Engineer: Let's start with the surface. The target is a cold-shock DNA-binding domain from Alphaproteobacteria, and the binder is a nanobody. Which part of the target does the nanobody cover?

Analyst: Mostly a sheet face rich in aromatic side chains, edged by charged residues and loops. Cold-shock domains typically use such a face to hold single-stranded nucleic acid.

Engineer: These are the starting sequences, with residues numbered straight along each chain rather than by an antibody scheme.
Target: MHTGNVVWFDTRRGFGFIRPDEGADIFVHRTALERAGLATLQPDQIVFFDVEMRDGAPTATDLTALN
Starting nanobody: QVQLVESGGGLVQAGDSLRLSCAASGRTISDDTMGWFRQALGKEREFVAVIEWDGGSTYYTDSVKGRFTISRDNAKNTVYLQMNSLKPEDTAVYYCARDRGDSSGEYYSIEEVFYWGQGTQVTVSS

Predicted complex (target, then binder):
Amino acid sequence: MHTGNVVWFDTRRGFGFIRPDEGADIFVHRTALERAGLATLQPDQIVFFDVEMRDGAPTATDLTALN
Amino acid sequence: QVQLVESGGGLVQAGDSLRLSCAASGRTISDDTMGWFRQALGKEREFVAVIEWDGGSTYYTDSVKGRFTISRDNAKNTVYLQMNSLKPEDTAVYYCARDRGDSSGEYYSIEEVFYWGQGTQVTVSS
């Protein structure tokens, strides 16, 4: 499990990027938000997530957020 | 076909500036989110900057904030990355990215949401 802050999330397109505590910013798609019931993310929001490789690129999954 | 052509890379010294350009063919970029990514040797491609379709919202990875500026010129169908105060750790191939704009809900990866350019090499020597 990883922790980070949201860099940006485009609610219309359903994707964005997360800055983890360590490493490069990681892509996130809205499908990662479904289990937590989140519709979108806000810049600087603190998030927790797993990382999976999808199409050869690291992708955030199973994302949850602090309210 | 959508094509993205990057230019402006090169070899520079630490502290120098470079301006990258990304010329897009096909439909106007005015409704598309555009971005820059980079990949250093032996590392994963990483997000650098994005400019949203809404005409002005920009976001940057922390390591480039205050040094890099993304901008767009819709009349020229071109996106720019102004890179100031370059550091050796900025050395990478820089890729332009264009939101595909597809309405499908099937895309779950960064490779599926963007069209990518071929990249332009930026090398910063100390």

Analyst: On the target, Trp8, Phe15, Phe17, Phe27 and His29 form the aromatic part. Arg12, Arg13 and Arg19 supply positive charge, while Asp10, Asp25 and Asp55 supply negative charge. The binder's third loop does much of the covering: Ile110 and Val113 reach the phenylalanines, and Asp99 forms a salt bridge with Arg13. In the framework, Asp62 pairs with Arg19, and Phe37 and Phe47 lie against Phe17. Every structure here is modelled, and every reported effect rests on an interface score from a structure prediction model, not on a measurement.

Engineer: The first candidate is Tyr59Thr. In the second loop, the binder's Tyr59 lies against the target's Val7 and Trp8. Will Tyr59Thr let the binder engage the target more strongly?

Analyst: No, less strongly, according to the prediction. Thr59 still meets Trp8 but no longer Val7. The likely reason is size: threonine is smaller and has no aromatic ring to spread over this apolar spot. The template stays as it is.

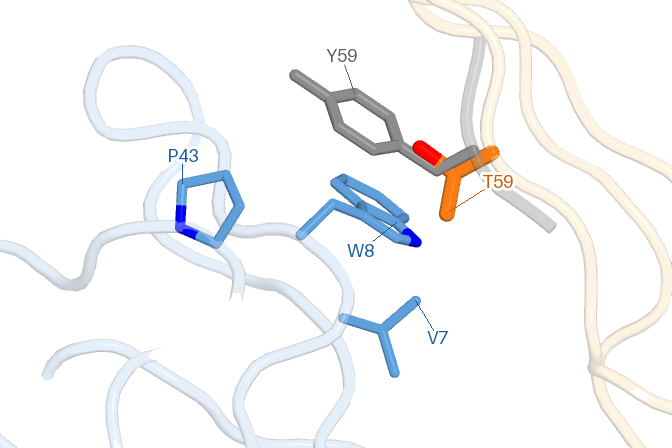
Close-up of Tyr59Thr beside the target's Val7, Trp8 and Pro43, with the old side chain in gray, the new one in orange and the target's residues in blue. Dashes in these pictures mark polar contacts in a single prediction; some don't hold up in repeat predictions, and the text doesn't count them.

Engineer: Next is Asp99Glu, in the third loop. Asp99 touches the target's Arg13 and Phe15 and forms the salt bridge with Arg13. Assume Asp99Glu were introduced. Is binding to the target predicted to drop?

Analyst: No, it's predicted to stay level. Glu99 keeps the salt bridge but loses the contact with Phe15. Since both side chains are negative, either one can answer Arg13's positive charge, which probably explains the small effect. The template is unchanged.

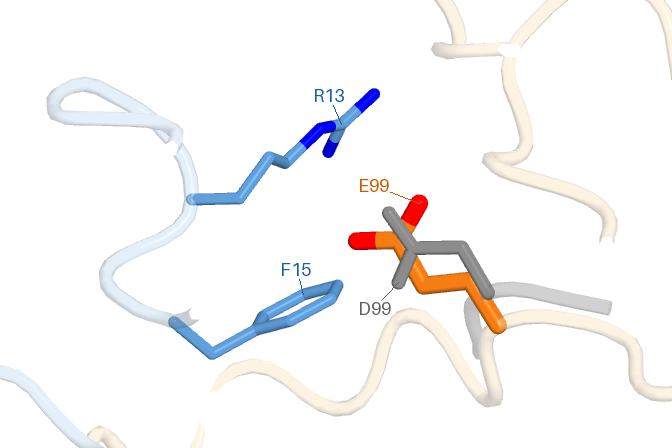
Close-up of Asp99Glu with the target's Arg13 and Phe15.

Engineer: Two positions along is Gly101, which only grazes the target's Arg13. Rate Gly101Ala: helps, hurts, or neutral?

Analyst: Neutral, as modelled. Ala101 grazes Arg13 just as glycine does. A single added methyl group at the margin of the contact gives little reason to expect a change. The template carries on without it.

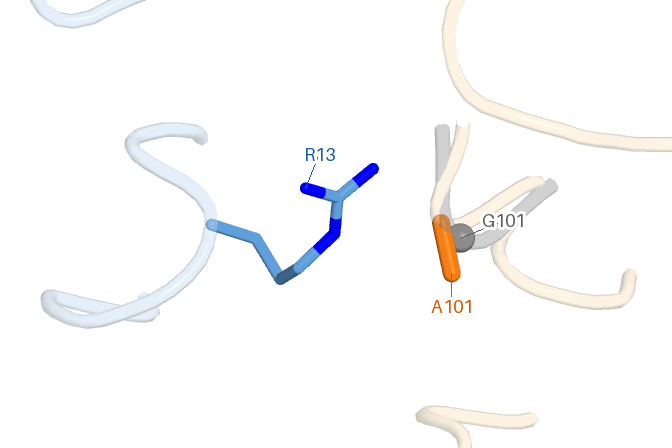
Close-up of Gly101Ala with the target's Arg13.

Engineer: Now Glu112Pro. Glu112 sits near the target's Asp55, and both are negative. Will Glu112Pro let the binder engage the target more strongly?

Analyst: No, the model expects weaker engagement. Pro112 just brushes Asp55, and elsewhere Asp99 loses its contact with Phe15. Removing a like charge might have been expected to help, so the contacts don't fully explain the result. Proline's stiff backbone may disturb the loop, but that is an inference. The template keeps Glu112.

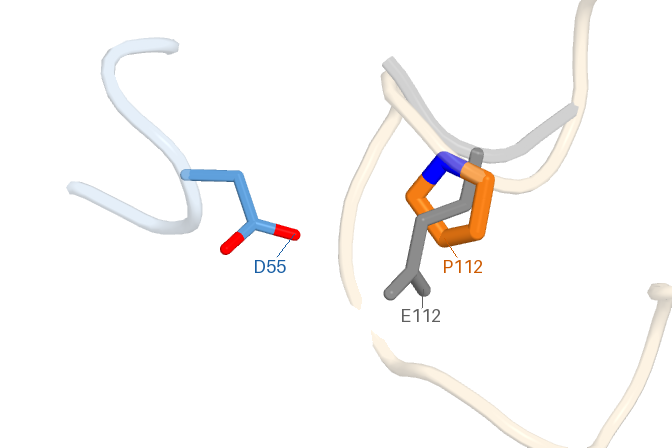
Close-up of Glu112Pro with the target's Asp55.

Engineer: The neighbouring residue, Val113, sits against the target's Phe15 and Phe27. Assume Val113Lys were introduced. Is binding to the target predicted to drop?

Analyst: Yes, it's predicted to drop. Lys113 still touches both phenylalanines, and its side chain even gains a hydrogen bond to the backbone of Arg13. That evidently doesn't compensate in the model, perhaps because a charged group is poorly suited to an apolar, aromatic setting. Val113 stays in the template.

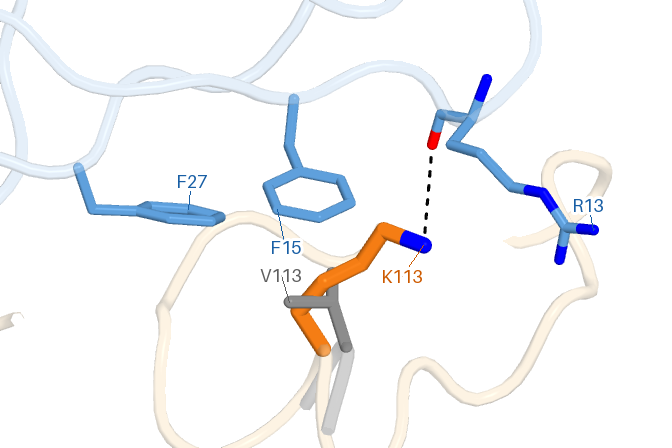
Close-up of Val113Lys with the target's Arg13, Phe15 and Phe27.

Engineer: Back to position 59, where the template still has tyrosine against the target's Val7 and Trp8. Rate Tyr59Phe: helps, hurts, or neutral?

Analyst: Neutral, by the prediction. Phe59 keeps Val7 and Trp8 and adds Pro43. Compared with the threonine candidate, this suggests that the aromatic ring matters here and the tyrosine's hydroxyl matters little. The template keeps Tyr59.

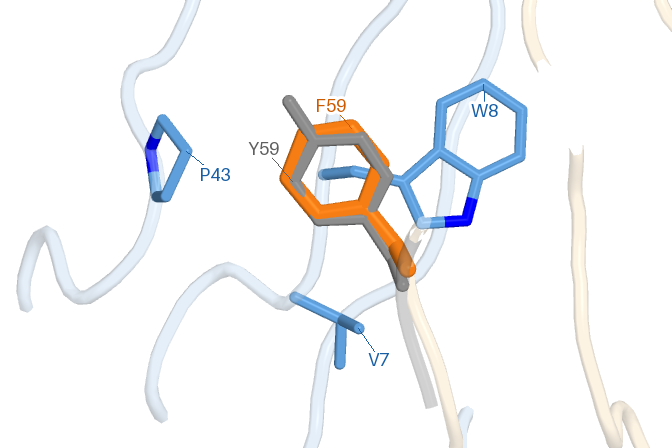
Close-up of Tyr59Phe with the target's Val7, Trp8 and Pro43.

Engineer: The next candidate makes two replacements in the second loop, Val50Met/Tyr59Leu. Val50 touches the target's Trp8, and Tyr59 touches Val7 and Trp8. Will Val50Met/Tyr59Leu let the binder engage the target more strongly?

Analyst: No, far less strongly, as predicted. The model doesn't settle on a reliable placement for the complex, so there are no new contacts worth reading. Leucine lacks tyrosine's aromatic ring, which may contribute, but the pair can't show how much each replacement costs. Neither is carried forward.

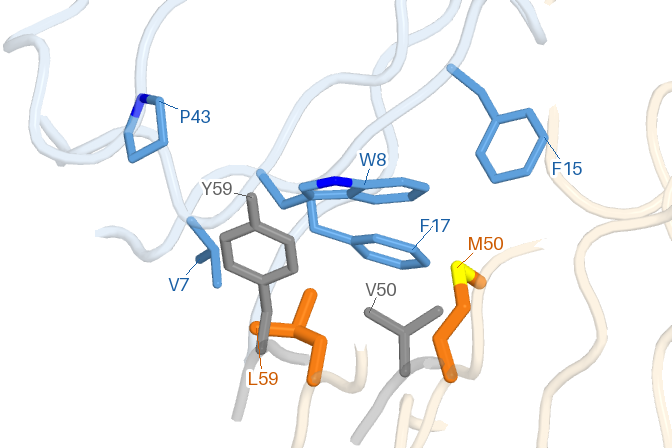
Close-up of Val50Met/Tyr59Leu with the target's Val7, Trp8, Phe15, Phe17 and Pro43.

Engineer: Let's return to the third loop. Tyr107 makes a hydrogen bond to the target's His29 through its backbone, not its side chain. Assume Tyr107Ser were introduced. Is binding to the target predicted to drop?

Analyst: No, it's predicted to rise. Ser107's backbone now bonds to Arg54, and its side chain forms a hydrogen bond with Asp55. A small polar residue plausibly suits this polar edge better than a bulky ring. Tyr107Ser enters the template.

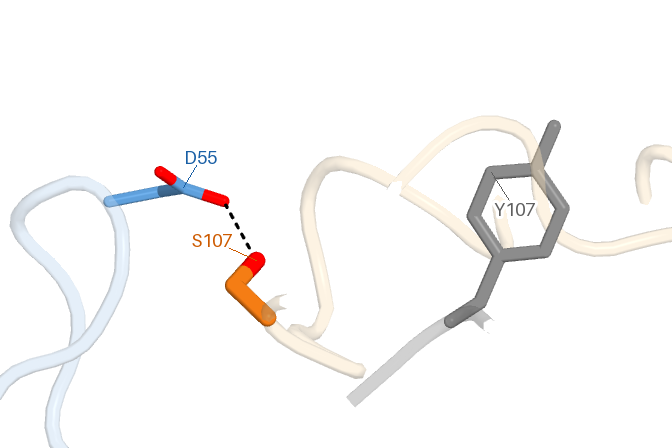
Close-up of Tyr107Ser with the target's Asp55, the old binder laid onto the new pose.

Engineer: So Ser107 is now in place. Ile110 sits against the target's Phe17 and Phe27. Rate Ile110Leu: helps, hurts, or neutral?

Analyst: Helps, in the model's estimate. Leu110 keeps both phenylalanines and also reaches Ala57. Some contacts elsewhere are lost, including Ser107's backbone bond to Arg54. The two side chains are equally large and apolar, so leucine's different shape, with its extra contact, is the likeliest reason. Ile110Leu joins Tyr107Ser in the template.

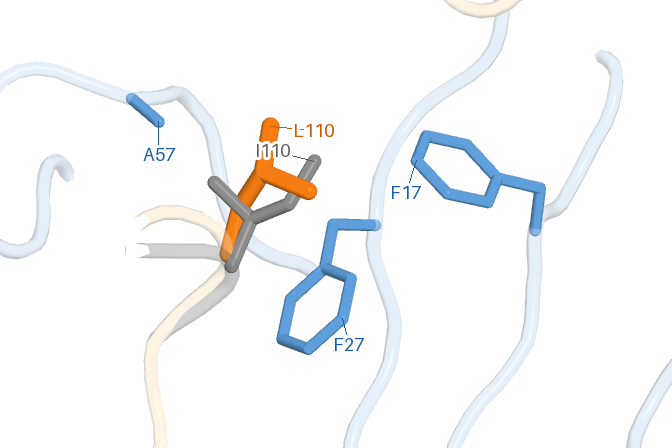
Close-up of Ile110Leu with the target's Phe17, Phe27 and Ala57.

Engineer: Next door is Ser109, which touches the target's Arg54 and Asp55 and has a hydrogen bond to Asp55. Will Ser109Ala let the binder engage the target more strongly?

Analyst: No, the prediction is for weaker engagement. Ala109 still touches both residues, but the hydrogen bond is gone. Alanine has no hydroxyl, so losing that polar link is the probable cause. Ser109 remains in the template.

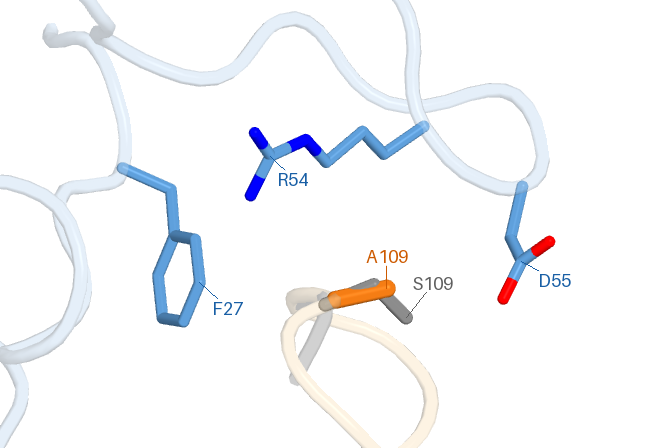
Close-up of Ser109Ala with the target's Phe27, Arg54 and Asp55.

Engineer: In the second loop, Glu52 sits near the target's Asp10, negative beside negative. Assume Glu52Gln were introduced. Is binding to the target predicted to drop?

Analyst: No, it's expected to hold level. Gln52 only skims Trp8, Phe9 and Asp10. The replacement removes a like charge but gains no firm contact, which may be why little changes. The template keeps Glu52.

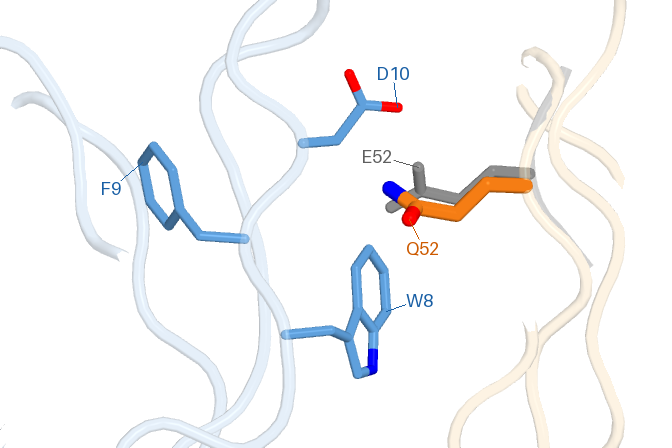
Close-up of Glu52Gln with the target's Trp8, Phe9 and Asp10.

Engineer: Beside it, Trp53 has a hydrogen bond to the target's Asp10 and lies against Arg12. Rate Trp53Gln: helps, hurts, or neutral?

Analyst: Neutral, as computed. Gln53 forms a hydrogen bond with Arg12 instead, while the binder's Asp31 loses its own backbone bond to Arg12. One polar contact may roughly offset what is lost. Trp53 stays in the template.

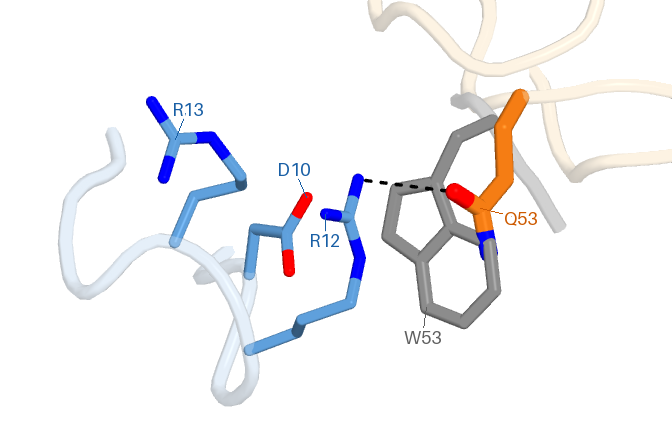
Close-up of Trp53Gln with the target's Asp10, Arg12 and Arg13.

Engineer: The next candidate is another pair, Ser107Gly/Tyr108Pro. In the current template Ser107 only skims the target's Asp55, and Tyr108 lies against His29. Will Ser107Gly/Tyr108Pro let the binder engage the target more strongly?

Analyst: No, less strongly, in the model's view. Gly107 gains a backbone hydrogen bond to Arg54, and Pro108 still touches His29. The pair gives up serine's hydroxyl and tyrosine's aromatic ring, and either loss could matter, but the two effects can't be separated. The template keeps Ser107 and Tyr108.

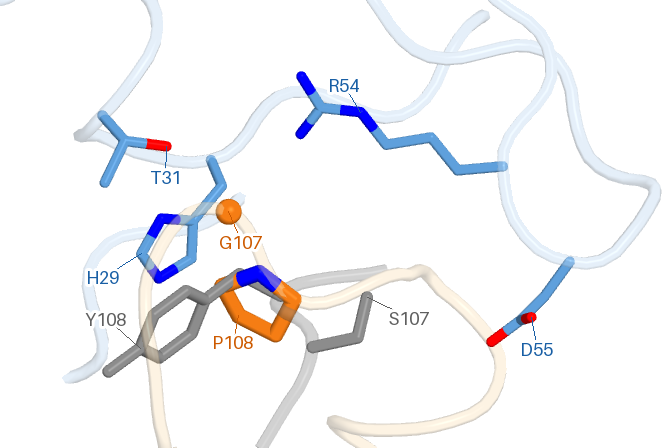
Close-up of Ser107Gly/Tyr108Pro with the target's His29, Thr31, Arg54 and Asp55.

Engineer: Now a pair in two different loops, Thr33Val/Glu111Tyr. Thr33, in the first loop, grazes the target's Trp8 and Asp10. Glu111, in the third, touches Asp55. Assume Thr33Val/Glu111Tyr were introduced. Is binding to the target predicted to drop?

Analyst: No, it's predicted to rise. Val33 now rests firmly against Trp8, and Tyr111 touches both Asp55 and Ala57. Valine is more apolar than threonine, and tyrosine removes a negative charge beside Asp55, so both changes are plausible contributors. The pair doesn't show which one matters. Both enter the template.

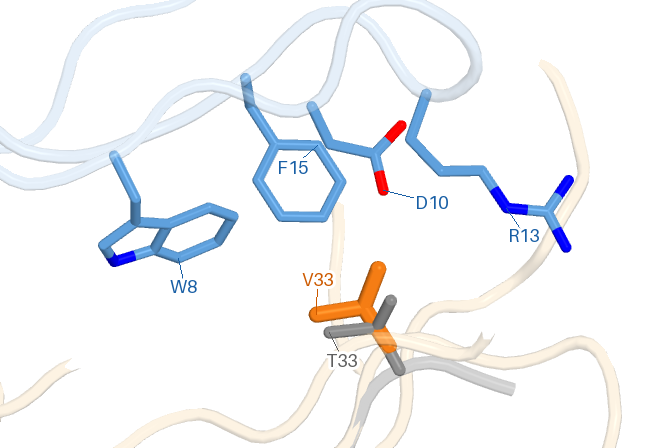
Close-up of Thr33Val with the target's Trp8, Asp10, Arg13 and Phe15.

Engineer: That puts Val33 against the target's Trp8. Rate Val33Asn: helps, hurts, or neutral?

Analyst: Neutral, by the prediction. Asn33 keeps Trp8 and adds a hydrogen bond to Asp10, but Trp53 loses its own bond to Asp10. That looks like a trade of one polar contact for another. The template keeps Val33.

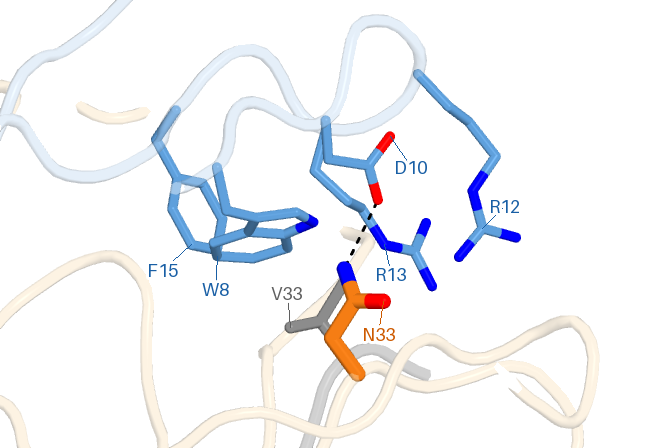
Close-up of Val33Asn with the target's Trp8, Asp10, Arg12, Arg13 and Phe15.

Engineer: Ser104, in the third loop, has no steady contact with the target. Will Ser104Trp let the binder engage the target more strongly?

Analyst: No, about as strongly, as modelled. Trp104 finds no steady contact either. A large aromatic side chain can add little if it doesn't meet the target. Ser104 stays in the template.

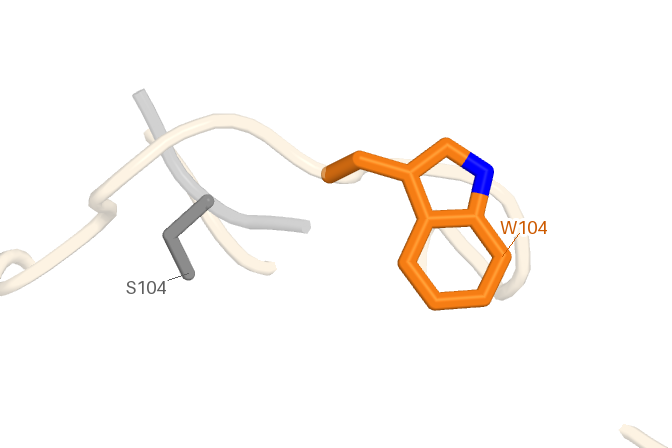
Close-up of Ser104Trp, the old binder laid onto the new pose, with no target residue close enough to be drawn.

Engineer: Position 53 again. Trp53 still has its hydrogen bond to the target's Asp10 and its contact with Arg12. Assume Trp53Lys were introduced. Is binding to the target predicted to drop?

Analyst: No, it's predicted to stay level. Lys53 only brushes Arg12, and the bond to Asp10 is gone. Elsewhere, Tyr111 loses its contact with Asp55. These losses would suggest a weaker interface, so the contacts don't explain the level result. The template keeps Trp53.

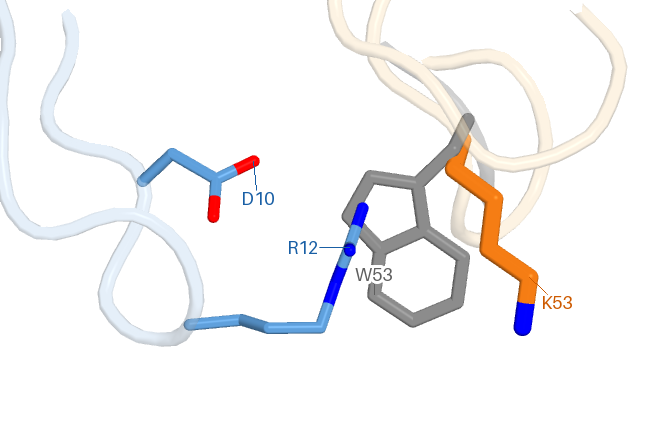
Close-up of Trp53Lys with the target's Asp10 and Arg12.

Engineer: Which design is the overall best, then?

Analyst: The template as it now stands, with Thr33Val, Tyr107Ser, Ile110Leu and Glu111Tyr. It is predicted to bind far more strongly than the starting nanobody, though whether it really binds is unknown.
Final nanobody: QVQLVESGGGLVQAGDSLRLSCAASGRTISDDVMGWFRQALGKEREFVAVIEWDGGSTYYTDSVKGRFTISRDNAKNTVYLQMNSLKPEDTAVYYCARDRGDSSGESYSLYEVFYWGQGTQVTVSS

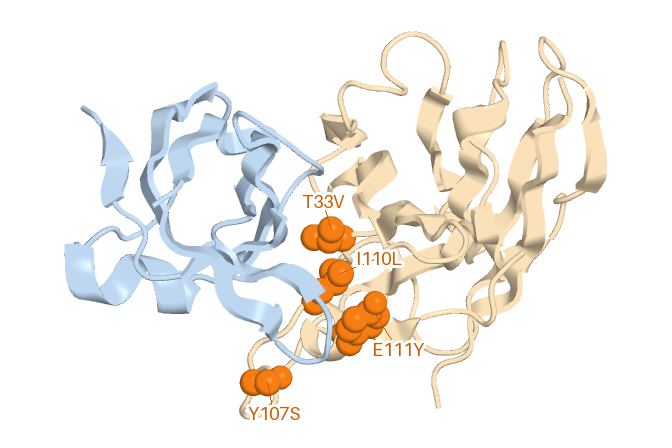
The whole final complex, with the target in pale blue, the binder in pale orange and the side chains that differ from the start shown as orange spheres.

Engineer: What does this target want from a binder?

Analyst: The predictions favor apolar side chains over the aromatic face. At binder position 110, leucine is preferred to isoleucine, touching Phe17, Phe27 and Ala57. At 113, valine suits Phe15 and Phe27 better than charged lysine. At 59, an aromatic ring against Val7 and Trp8 is favored: tyrosine and phenylalanine score alike, and threonine does worse. Leucine there fails badly, but only alongside Val50Met, so the blame is shared.

Engineer: And around the edge?

Analyst: Near Asp55, small polar side chains are favored. Serine beats tyrosine at 107, and at 109 serine's hydroxyl appears worth keeping. Tyrosine at 111 is promising, but it arrives together with Val33, so its own share is unknown. At 99, either acid can pair with Arg13. Asp62 makes a similar pair with Arg19, though no candidate tests it.

Engineer: Where is there freedom, and what should be avoided?

Analyst: Positions 52 and 53 tolerate the replacements tried, as does 33 when valine becomes asparagine. Changes at 101 and 104 also make little difference. The predictions advise against a buried charge at 113, proline at 112, and the loss of the ring at 59 or the hydroxyl at 109. The Ser107Gly/Tyr108Pro pair is also disfavored, without showing which half is responsible.